A methionine, the very first residue of the target chain, lies within the binding site on the abasic site processing protein. The rest of the site is made of strands and loops rich in arginine, lysine and aromatic side chains.

The target sequence is: MCNDYRYTQSPDTLREEFSQLKIPLRFAGDATPNYPPYDDIRPNQTAPIIRGGSEGVELSVTPWAWKSSSGKPVFNFRSEGRSFAKSERCLIPSDGFYEFTTPDDPNQRLKDKHLFTLAGEPWFWIAGLVKEGAFAMLTTSPGPDIAPYHDRQIVVLGRQEGLDWLDLSKPEAEILRPLPAGSLTHEQVR

The starting design, a 64-residue minibinder, is: MNYTREEKIEQTLEFVAYAMKHGKAEPIADWTREELEALTDDEFDDVYYEQFSLVYANPGDNDY

Predicted complex (target, then binder):
């Protein structure tokens, strides 16, 4: 289950992306956010997301995790067996995410930490949902690049595929799927 | 919530004690206070947020 992701792009990266797509981008609260780069974004931290709107898209700095009906934090949400056509969908910009594995050395106290990135791309979208003023990442069964590390995978979308999630211009099953082998590169960073 | 590192250490120690009492020590190591205090901030965050994945990852609480 992903509890750690990276977003280190410049503040203008998202503005430039939607300018190139010719989609109006506005900022929640009518001010340009000055969100600093983080190598590690964690549950309950706020982070930039893209939400749909009637006149284009909105960038907002939004908490990661909502509360379930029992009061527990929800920061990942399983996508199987559901339609999100009536849900508020969002895009979470990222340039990497982390998974952790048990080390071979039994005396090592910390887990091994692995950084995953989208091959050939400086950054990508993670498919998400918004509920009660917070966001969560959608997950699937793992694709071949993630399966050796974890039994769940977040939904990674290329930059050009993000709008398909926001407007559901493709069937959800074609969007909410693991990527082919070789799509994600990995590096052990601890 | 903006917990201090000291408060997060207490939360981690409480979770370790709970996990060991209920036979769940394998998902998280049996950290001591001294070991947690010796970690860098980044290392400690990796340890601290592991419990989020173990405690809050229950799909039965997802609303529809």
């Amino acid at each position: 289950m992903c509890n750690d992701y990276r977003y280190t792009q410049s503040p203008d990266t998202l503005r430039e992306e939607f300018s190139q797509l010719k989609i109006p981008l506005r900022f929640a609260g009518d001010a340009t956010p000055n969100y600093p780069p983080y190598d590690d974004i964690r549950p309950n931290q706020t982070a930039p997301i893209i939400r749909g709107g009637s006149e284009g898209v909105e960038l907002s700095v939004t908490p990661w995790a909502w509360k379930s009906s029992s009061g527990k934090p929800v920061f990942n949400f399983r996508s199987e067996g559901r339609s999100f056509a009536k849900s508020e969908r969002c895009l979470i910009p990222s340039d990497g995410f982390y998974e952790f594995t048990t080390p071979d050395d039994p005396n090592q106290r910390l887990k091994d930490k692995h950084l995953f990135t989208l091959a050939g791309e400086p950054w990508f979208w993670i498919a998400g949902l918004v509920k009660e003023g917070a966001f969560a990442m959608l997950t699937t069964s793992p694709g071949p690049d993630i399966a050796p590390y974890h039994d769940r995978q977040i939904v990674v979308l290329g930059r050009q595929e993000g709008l398909d999630w926001l407007d559901l211009s493709k069937p959800e099953a074609e969007i909410l799927r693991p990527l082919p082998a070789g799509s994600l590169t990995h590096e052990q960073v601890r | 919530m903006n917990y201090t590192r000291e408060e997060k250490i207490e939360q981690t120690l409480e979770f370790v004690a709970y996990a060991m009492k209920h036979g769940k020590a394998e998902p998280i190591a049996d950290w001591t206070r001294e070991e947690l205090e010796a970690l860098t901030d980044d290392e400690f965050d990796d340890v601290y947020y592991e419990q989020f994945s173990l405690v809050y990852a229950n799909p039965g609480d997802n609303d529809y």

All structures and binding effects here are computed rather than measured, and may be mistaken. Each candidate makes one mutation in the incumbent, the best binder so far.

## Candidate 1: D63T

Relative to the starting design, D63T seems to leave predicted complex formation unaffected. In the binder's C-terminal loop, aspartate and threonine alike only graze the target around Phe77 and Lys131. Binder Tyr64 gains hydrogen bonds to the target backbone at Glu88 and Val130, without evident benefit, and the mutation is dropped.

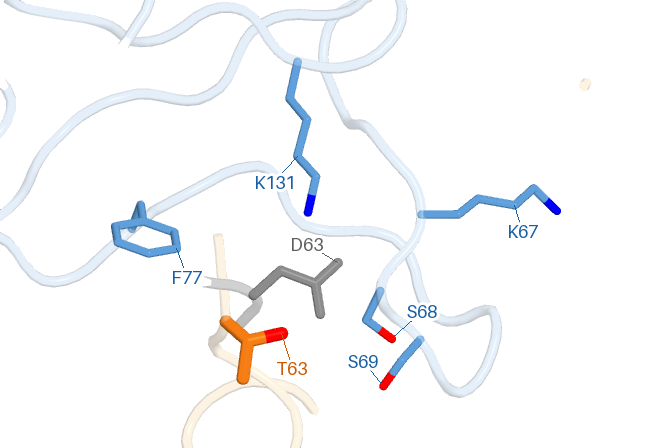
D63T, with the old side chain in gray, the new in orange, and target residues including Ser68, Phe77 and Lys131 in blue. Dashes in these pictures mark polar contacts in a single prediction; the text counts only contacts that most of the models share.

## Candidate 2: D45W

Given D45W, the model expects unaltered binding. This position on binder helix 3 hardly reaches target Arg42, and the large indole finds no further partner. Although binder Tyr49 adds a hydrogen bond to the backbone of target Pro43, the starting design stands.

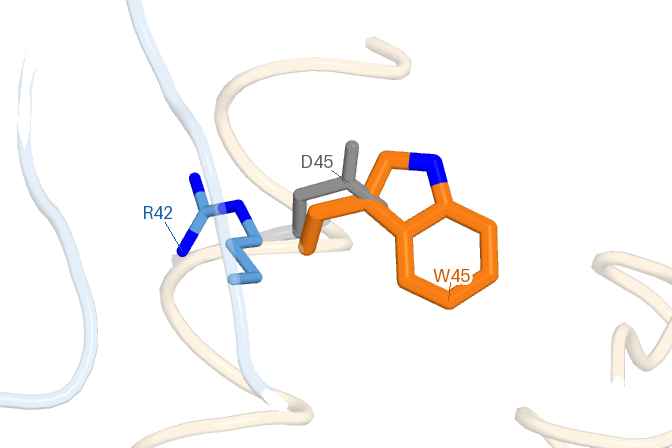
D45W beside target Arg42.

## Candidate 3: E50V

Predicted engagement of the target intensifies with E50V. On helix 3, Glu50 lies against target Lys111 and forms a salt bridge with it. Valine gives up the charge pair but touches both Lys111 and target Phe100, suggesting that the ring and the lysine's hydrocarbon stem prefer a nonpolar neighbor.

Binder Asp45 also gains a salt bridge to target Arg42, and binder Tyr49 a hydrogen bond to the target backbone at Pro43. This candidate becomes the incumbent.

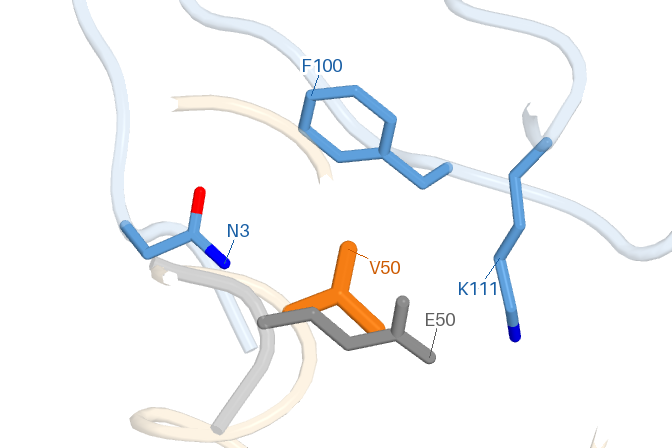
E50V with target Asn3, Phe100 and Lys111.

## Candidate 4: Y56Q

Against the new incumbent, Y56Q is predicted to disfavor complex formation. The tyrosine, on helix 3, rests against target Lys72, Pro73 and Phe75. Glutamine shifts to target Val74, Phe75 and Asn76, hydrogen bonding to the backbone of the last two, while binder Tyr64 loses its bonds to target Ser87 and Lys131. The new bonds probably cannot repay those losses and the missing ring, and Tyr56 stays.

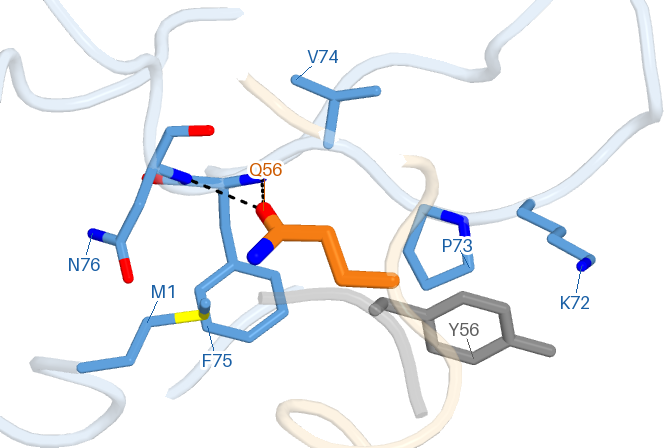
Y56Q along target residues Lys72 to Asn76.

## Candidate 5: D46W

With D46W, the model expects greatly diminished binding. Asp46, on helix 3, forms salt bridges with target Arg42, Lys113 and Arg190 and touches target Phe100. The variant cannot be placed reliably, so its contacts are unknown, but a bulky neutral ring plausibly suits this basic cluster poorly. The mutation is discarded.

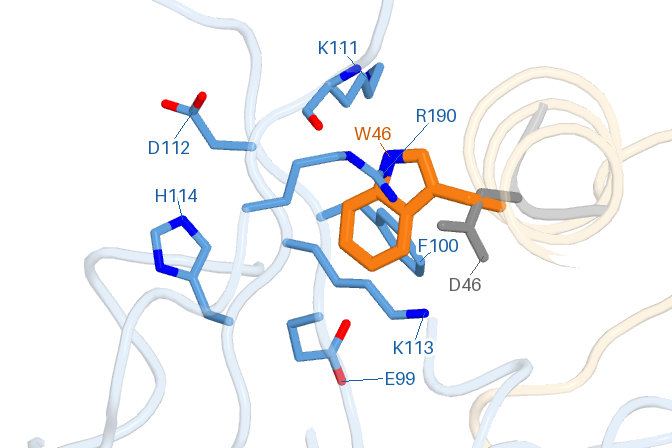
D46W laid onto the earlier design's pose, near target Phe100, Lys113 and Arg190.

## Candidate 6: Y64F

Modelled engagement persists unchanged with Y64F. The binder's last residue sits against target Trp66, Phe77 and Arg82. Removing its hydroxyl costs a hydrogen bond to target Ser87, while the ring gains contact with target Phe84 and Leu129. The trade looks even, and Tyr64 remains.

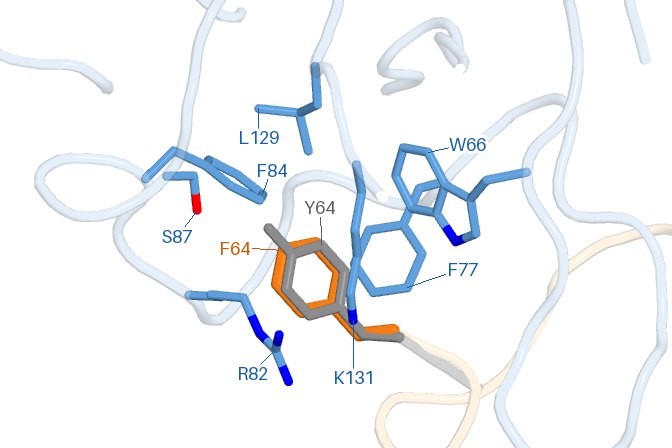
Y64F among target Trp66, Phe77, Arg82, Phe84, Ser87 and Leu129.

## Candidate 7: D46E

Relative to the incumbent, D46E appears neutral for predicted complex formation. Glutamate keeps the salt bridges to target Lys113 and Arg190. It loses the one to target Arg42, but also escapes the like charges of target Asp4 and Asp40, so the effects may cancel. Asp46 is retained.

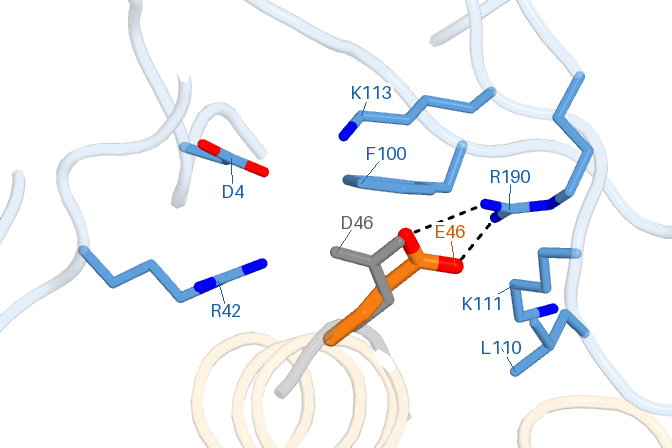
D46E with target Asp4, Arg42, Phe100, Lys113 and Arg190.

## Candidate 8: S53H

Given S53H, expected binding is sharply diminished. The small serine on helix 3 fits against target Asn3 and hydrogen bonds to it. Histidine preserves that bond and adds one to the backbone of target Met1.

However, binder Val50 loses contact with target Phe100 and Lys111, and binder Tyr49 loses its bond to target Pro43. The larger ring may wedge the helix away from the surface. Ser53 stays.

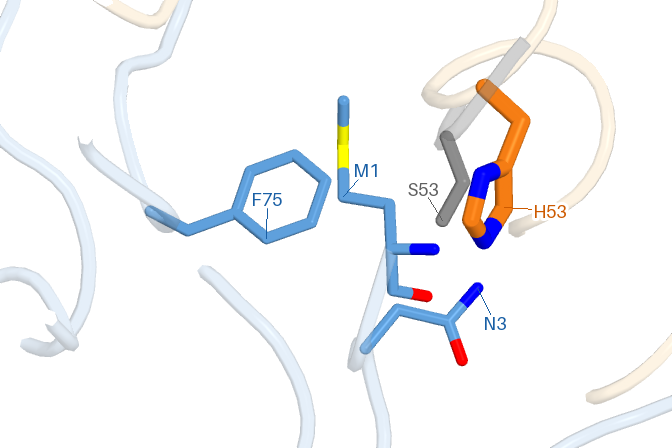
S53H beside target Met1, Asn3 and Phe75.

## Candidate 9: A29D

Predicted engagement intensifies greatly with A29D. Ala29, in the loop before helix 2, has no lasting target contact, whereas aspartate forms a salt bridge with target Lys111. Binder Ile28 now settles against target Pro103 and Arg109, with a backbone hydrogen bond to the latter, though binder Asp30 loses its salt bridge to that arginine.

The new charge pair probably anchors the loop, using a lysine that lost its acidic partner with E50V. This candidate, carrying both mutations, becomes the incumbent.

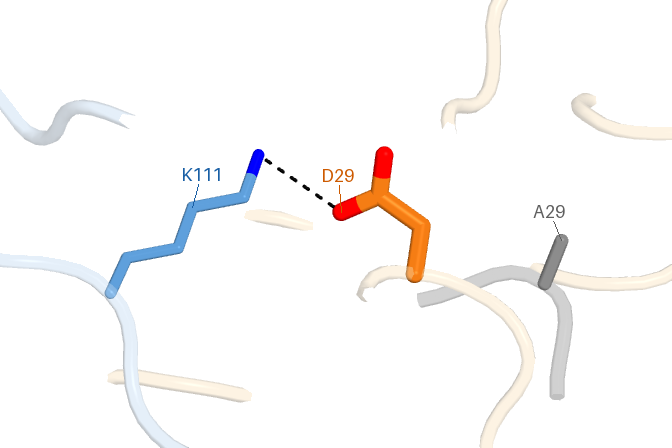
A29D beside target Lys111, with the old binder laid onto the new pose.

## Candidate 10: D46E

On this incumbent, D46E again seems to leave predicted complex formation unaffected. Glutamate still touches target Phe100, but of aspartate's three salt bridges it keeps only that to target Arg190. Less repulsion from the target's nearby acids may compensate. The mutation is not kept.

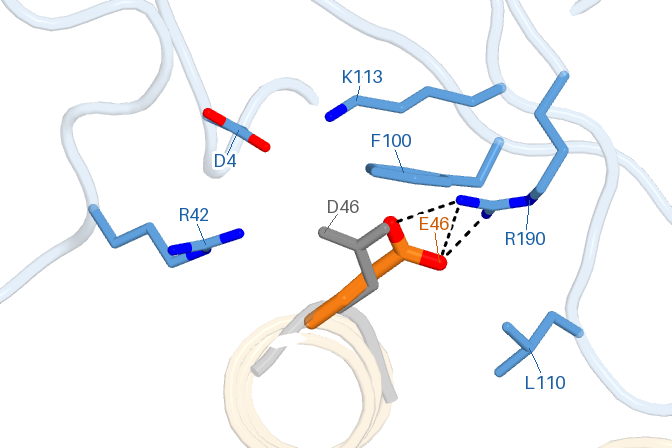
D46E among target Arg42, Phe100, Lys113 and Arg190.

## Candidate 11: Y64F

For Y64F in this background, the model expects unaltered binding. Phenylalanine exchanges the hydrogen bond to target Ser87 for contact with target Phe84, and binder Asp61 loses a salt bridge to target Arg82. The hydroxyl looks dispensable, but the incumbent stands.

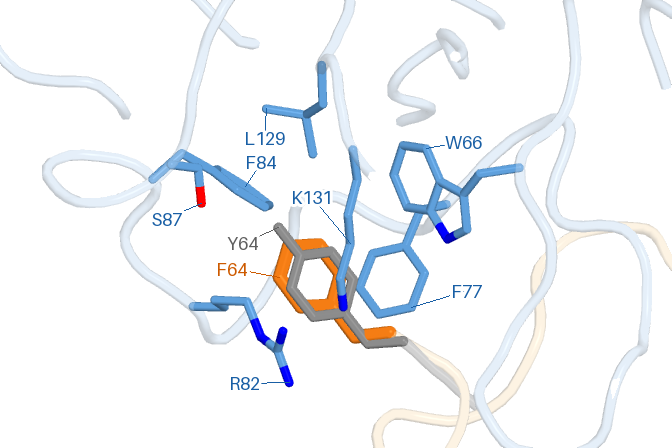
Y64F with target Trp66, Phe77, Arg82, Phe84 and Ser87.

## Candidate 12: V50I

Computed engagement holds steady with V50I. Isoleucine meets target Phe100 and Lys111 just as valine does, so its extra carbon apparently adds little. Val50 is carried forward.

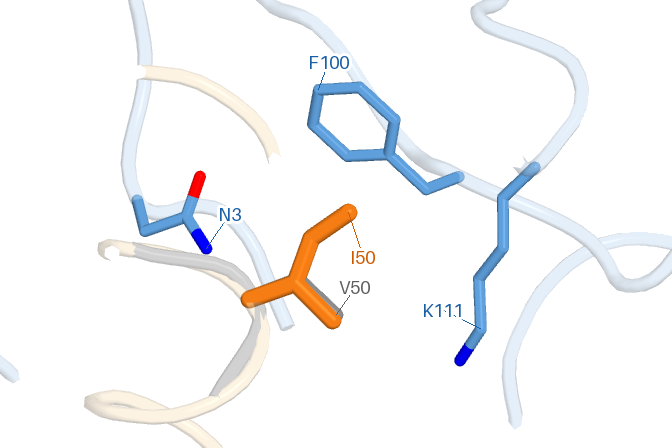
V50I near target Asn3, Phe100 and Lys111.

## Candidate 13: E43I

Compared with the incumbent, E43I is predicted to disfavor complex formation strongly. Glu43, on helix 3, leans on target Leu110, and the variant yields no dependable binding geometry. That lone contact does not explain so large a loss, since isoleucine would ordinarily suit a leucine neighbor. Glu43 remains.

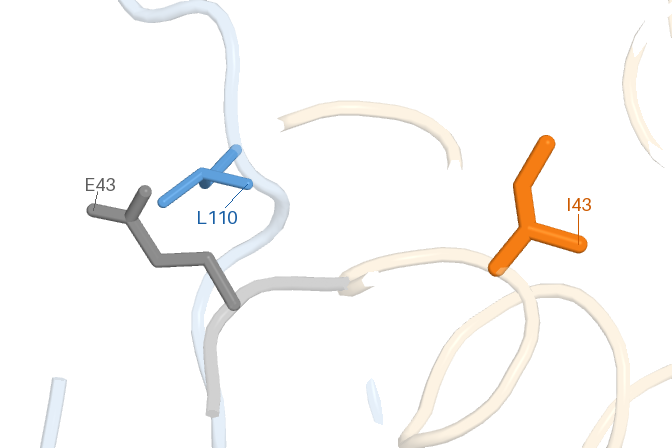
E43I laid onto the earlier design's pose, beside target Leu110.

## Candidate 14: D63E

Given D63E, expected binding is about the same. Where aspartate only skims the surface, the longer glutamate hydrogen bonds to target Ser68 and Ser70 and pairs with target Lys72. The cost of shedding water and ordering a flexible side chain may offset these gains. Asp63 stays.

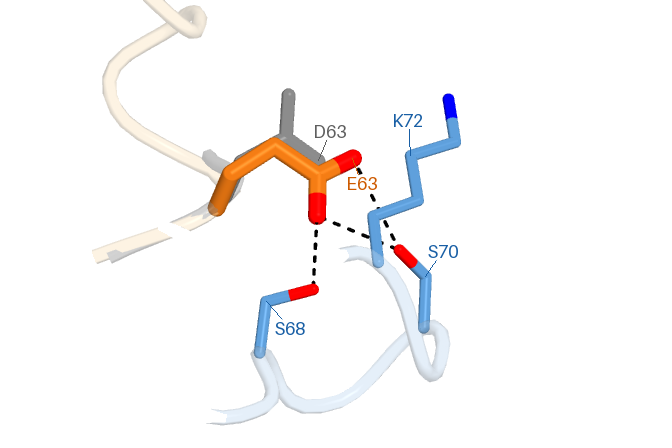
D63E with target Ser68, Ser70 and Lys72.

## Candidate 15: L39I

Predicted engagement is essentially unchanged with L39I. This binder loop leucine just brushes target Leu110, and isoleucine makes no persistent contact, so there seems little to lose. The incumbent is retained.

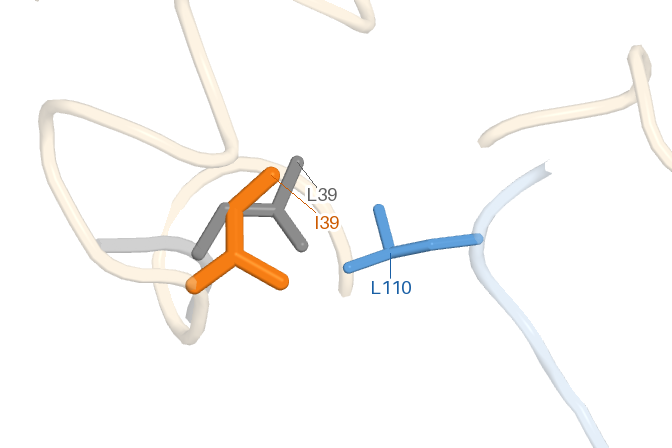
L39I near target Leu110.

## Candidate 16: N58D

Relative to the incumbent, N58D seems neither to favor nor to disfavor the modelled complex. Either loop residue bonds through its backbone to target Asn76 and Arg78, lies against that arginine and hydrogen bonds to target Thr139. The added charge makes no new salt bridge, and Asn58 stays.

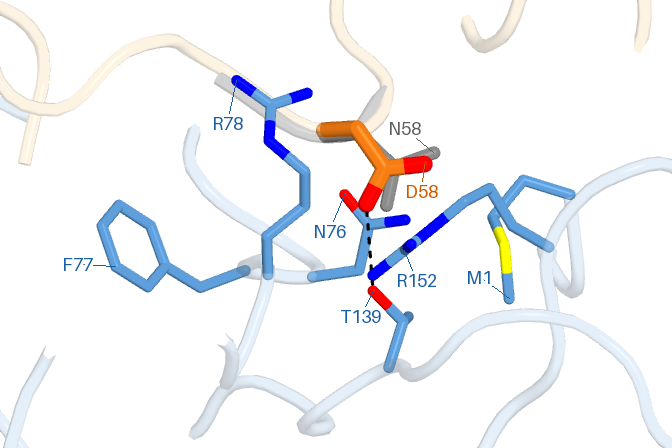
N58D with target Asn76, Arg78, Thr139 and Arg152.

## What the target wants

The best design is candidate 9, which carries E50V and A29D and is predicted to bind far better than the start.

Its sequence is: MNYTREEKIEQTLEFVAYAMKHGKAEPIDDWTREELEALTDDEFDDVYYVQFSLVYANPGDNDY

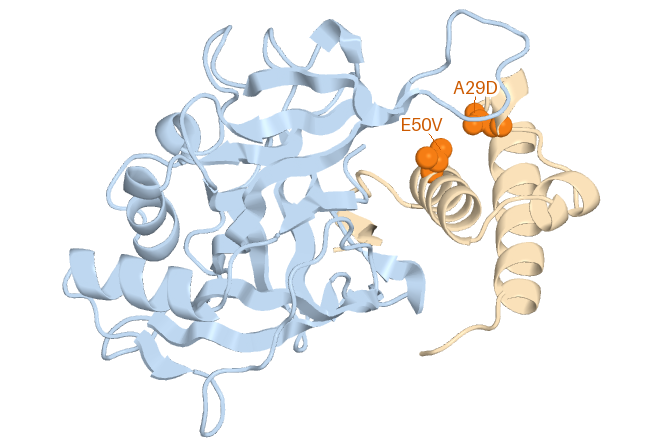
The final complex, with the target in pale blue, the binder in pale orange, and binder Asp29 and Val50 as orange spheres.

The predictions favor a binder that meets target Lys111 in two ways: an acid at loop position 29 pairs with its charge, while valine or isoleucine at 50 covers its stem and neighboring target Phe100. Along helix 3, they favor glutamate at 43, either acid at 46 facing the basic cluster, a small serine at 53 against target Asn3, and tyrosine at 56 over target Pro73 and Phe75. Either tyrosine or phenylalanine serves at 64.

Binder Trp31, Glu35, Tyr49 and Phe52 also line the interface, though their preferences are untested, and the substitutions tried at 39, 45, 58 and 63 make little difference. The predictions argue against replacing the acids at 43 and 46 with hydrophobic residues, adding bulk at 53, or trading the ring at 56 for hydrogen bonds.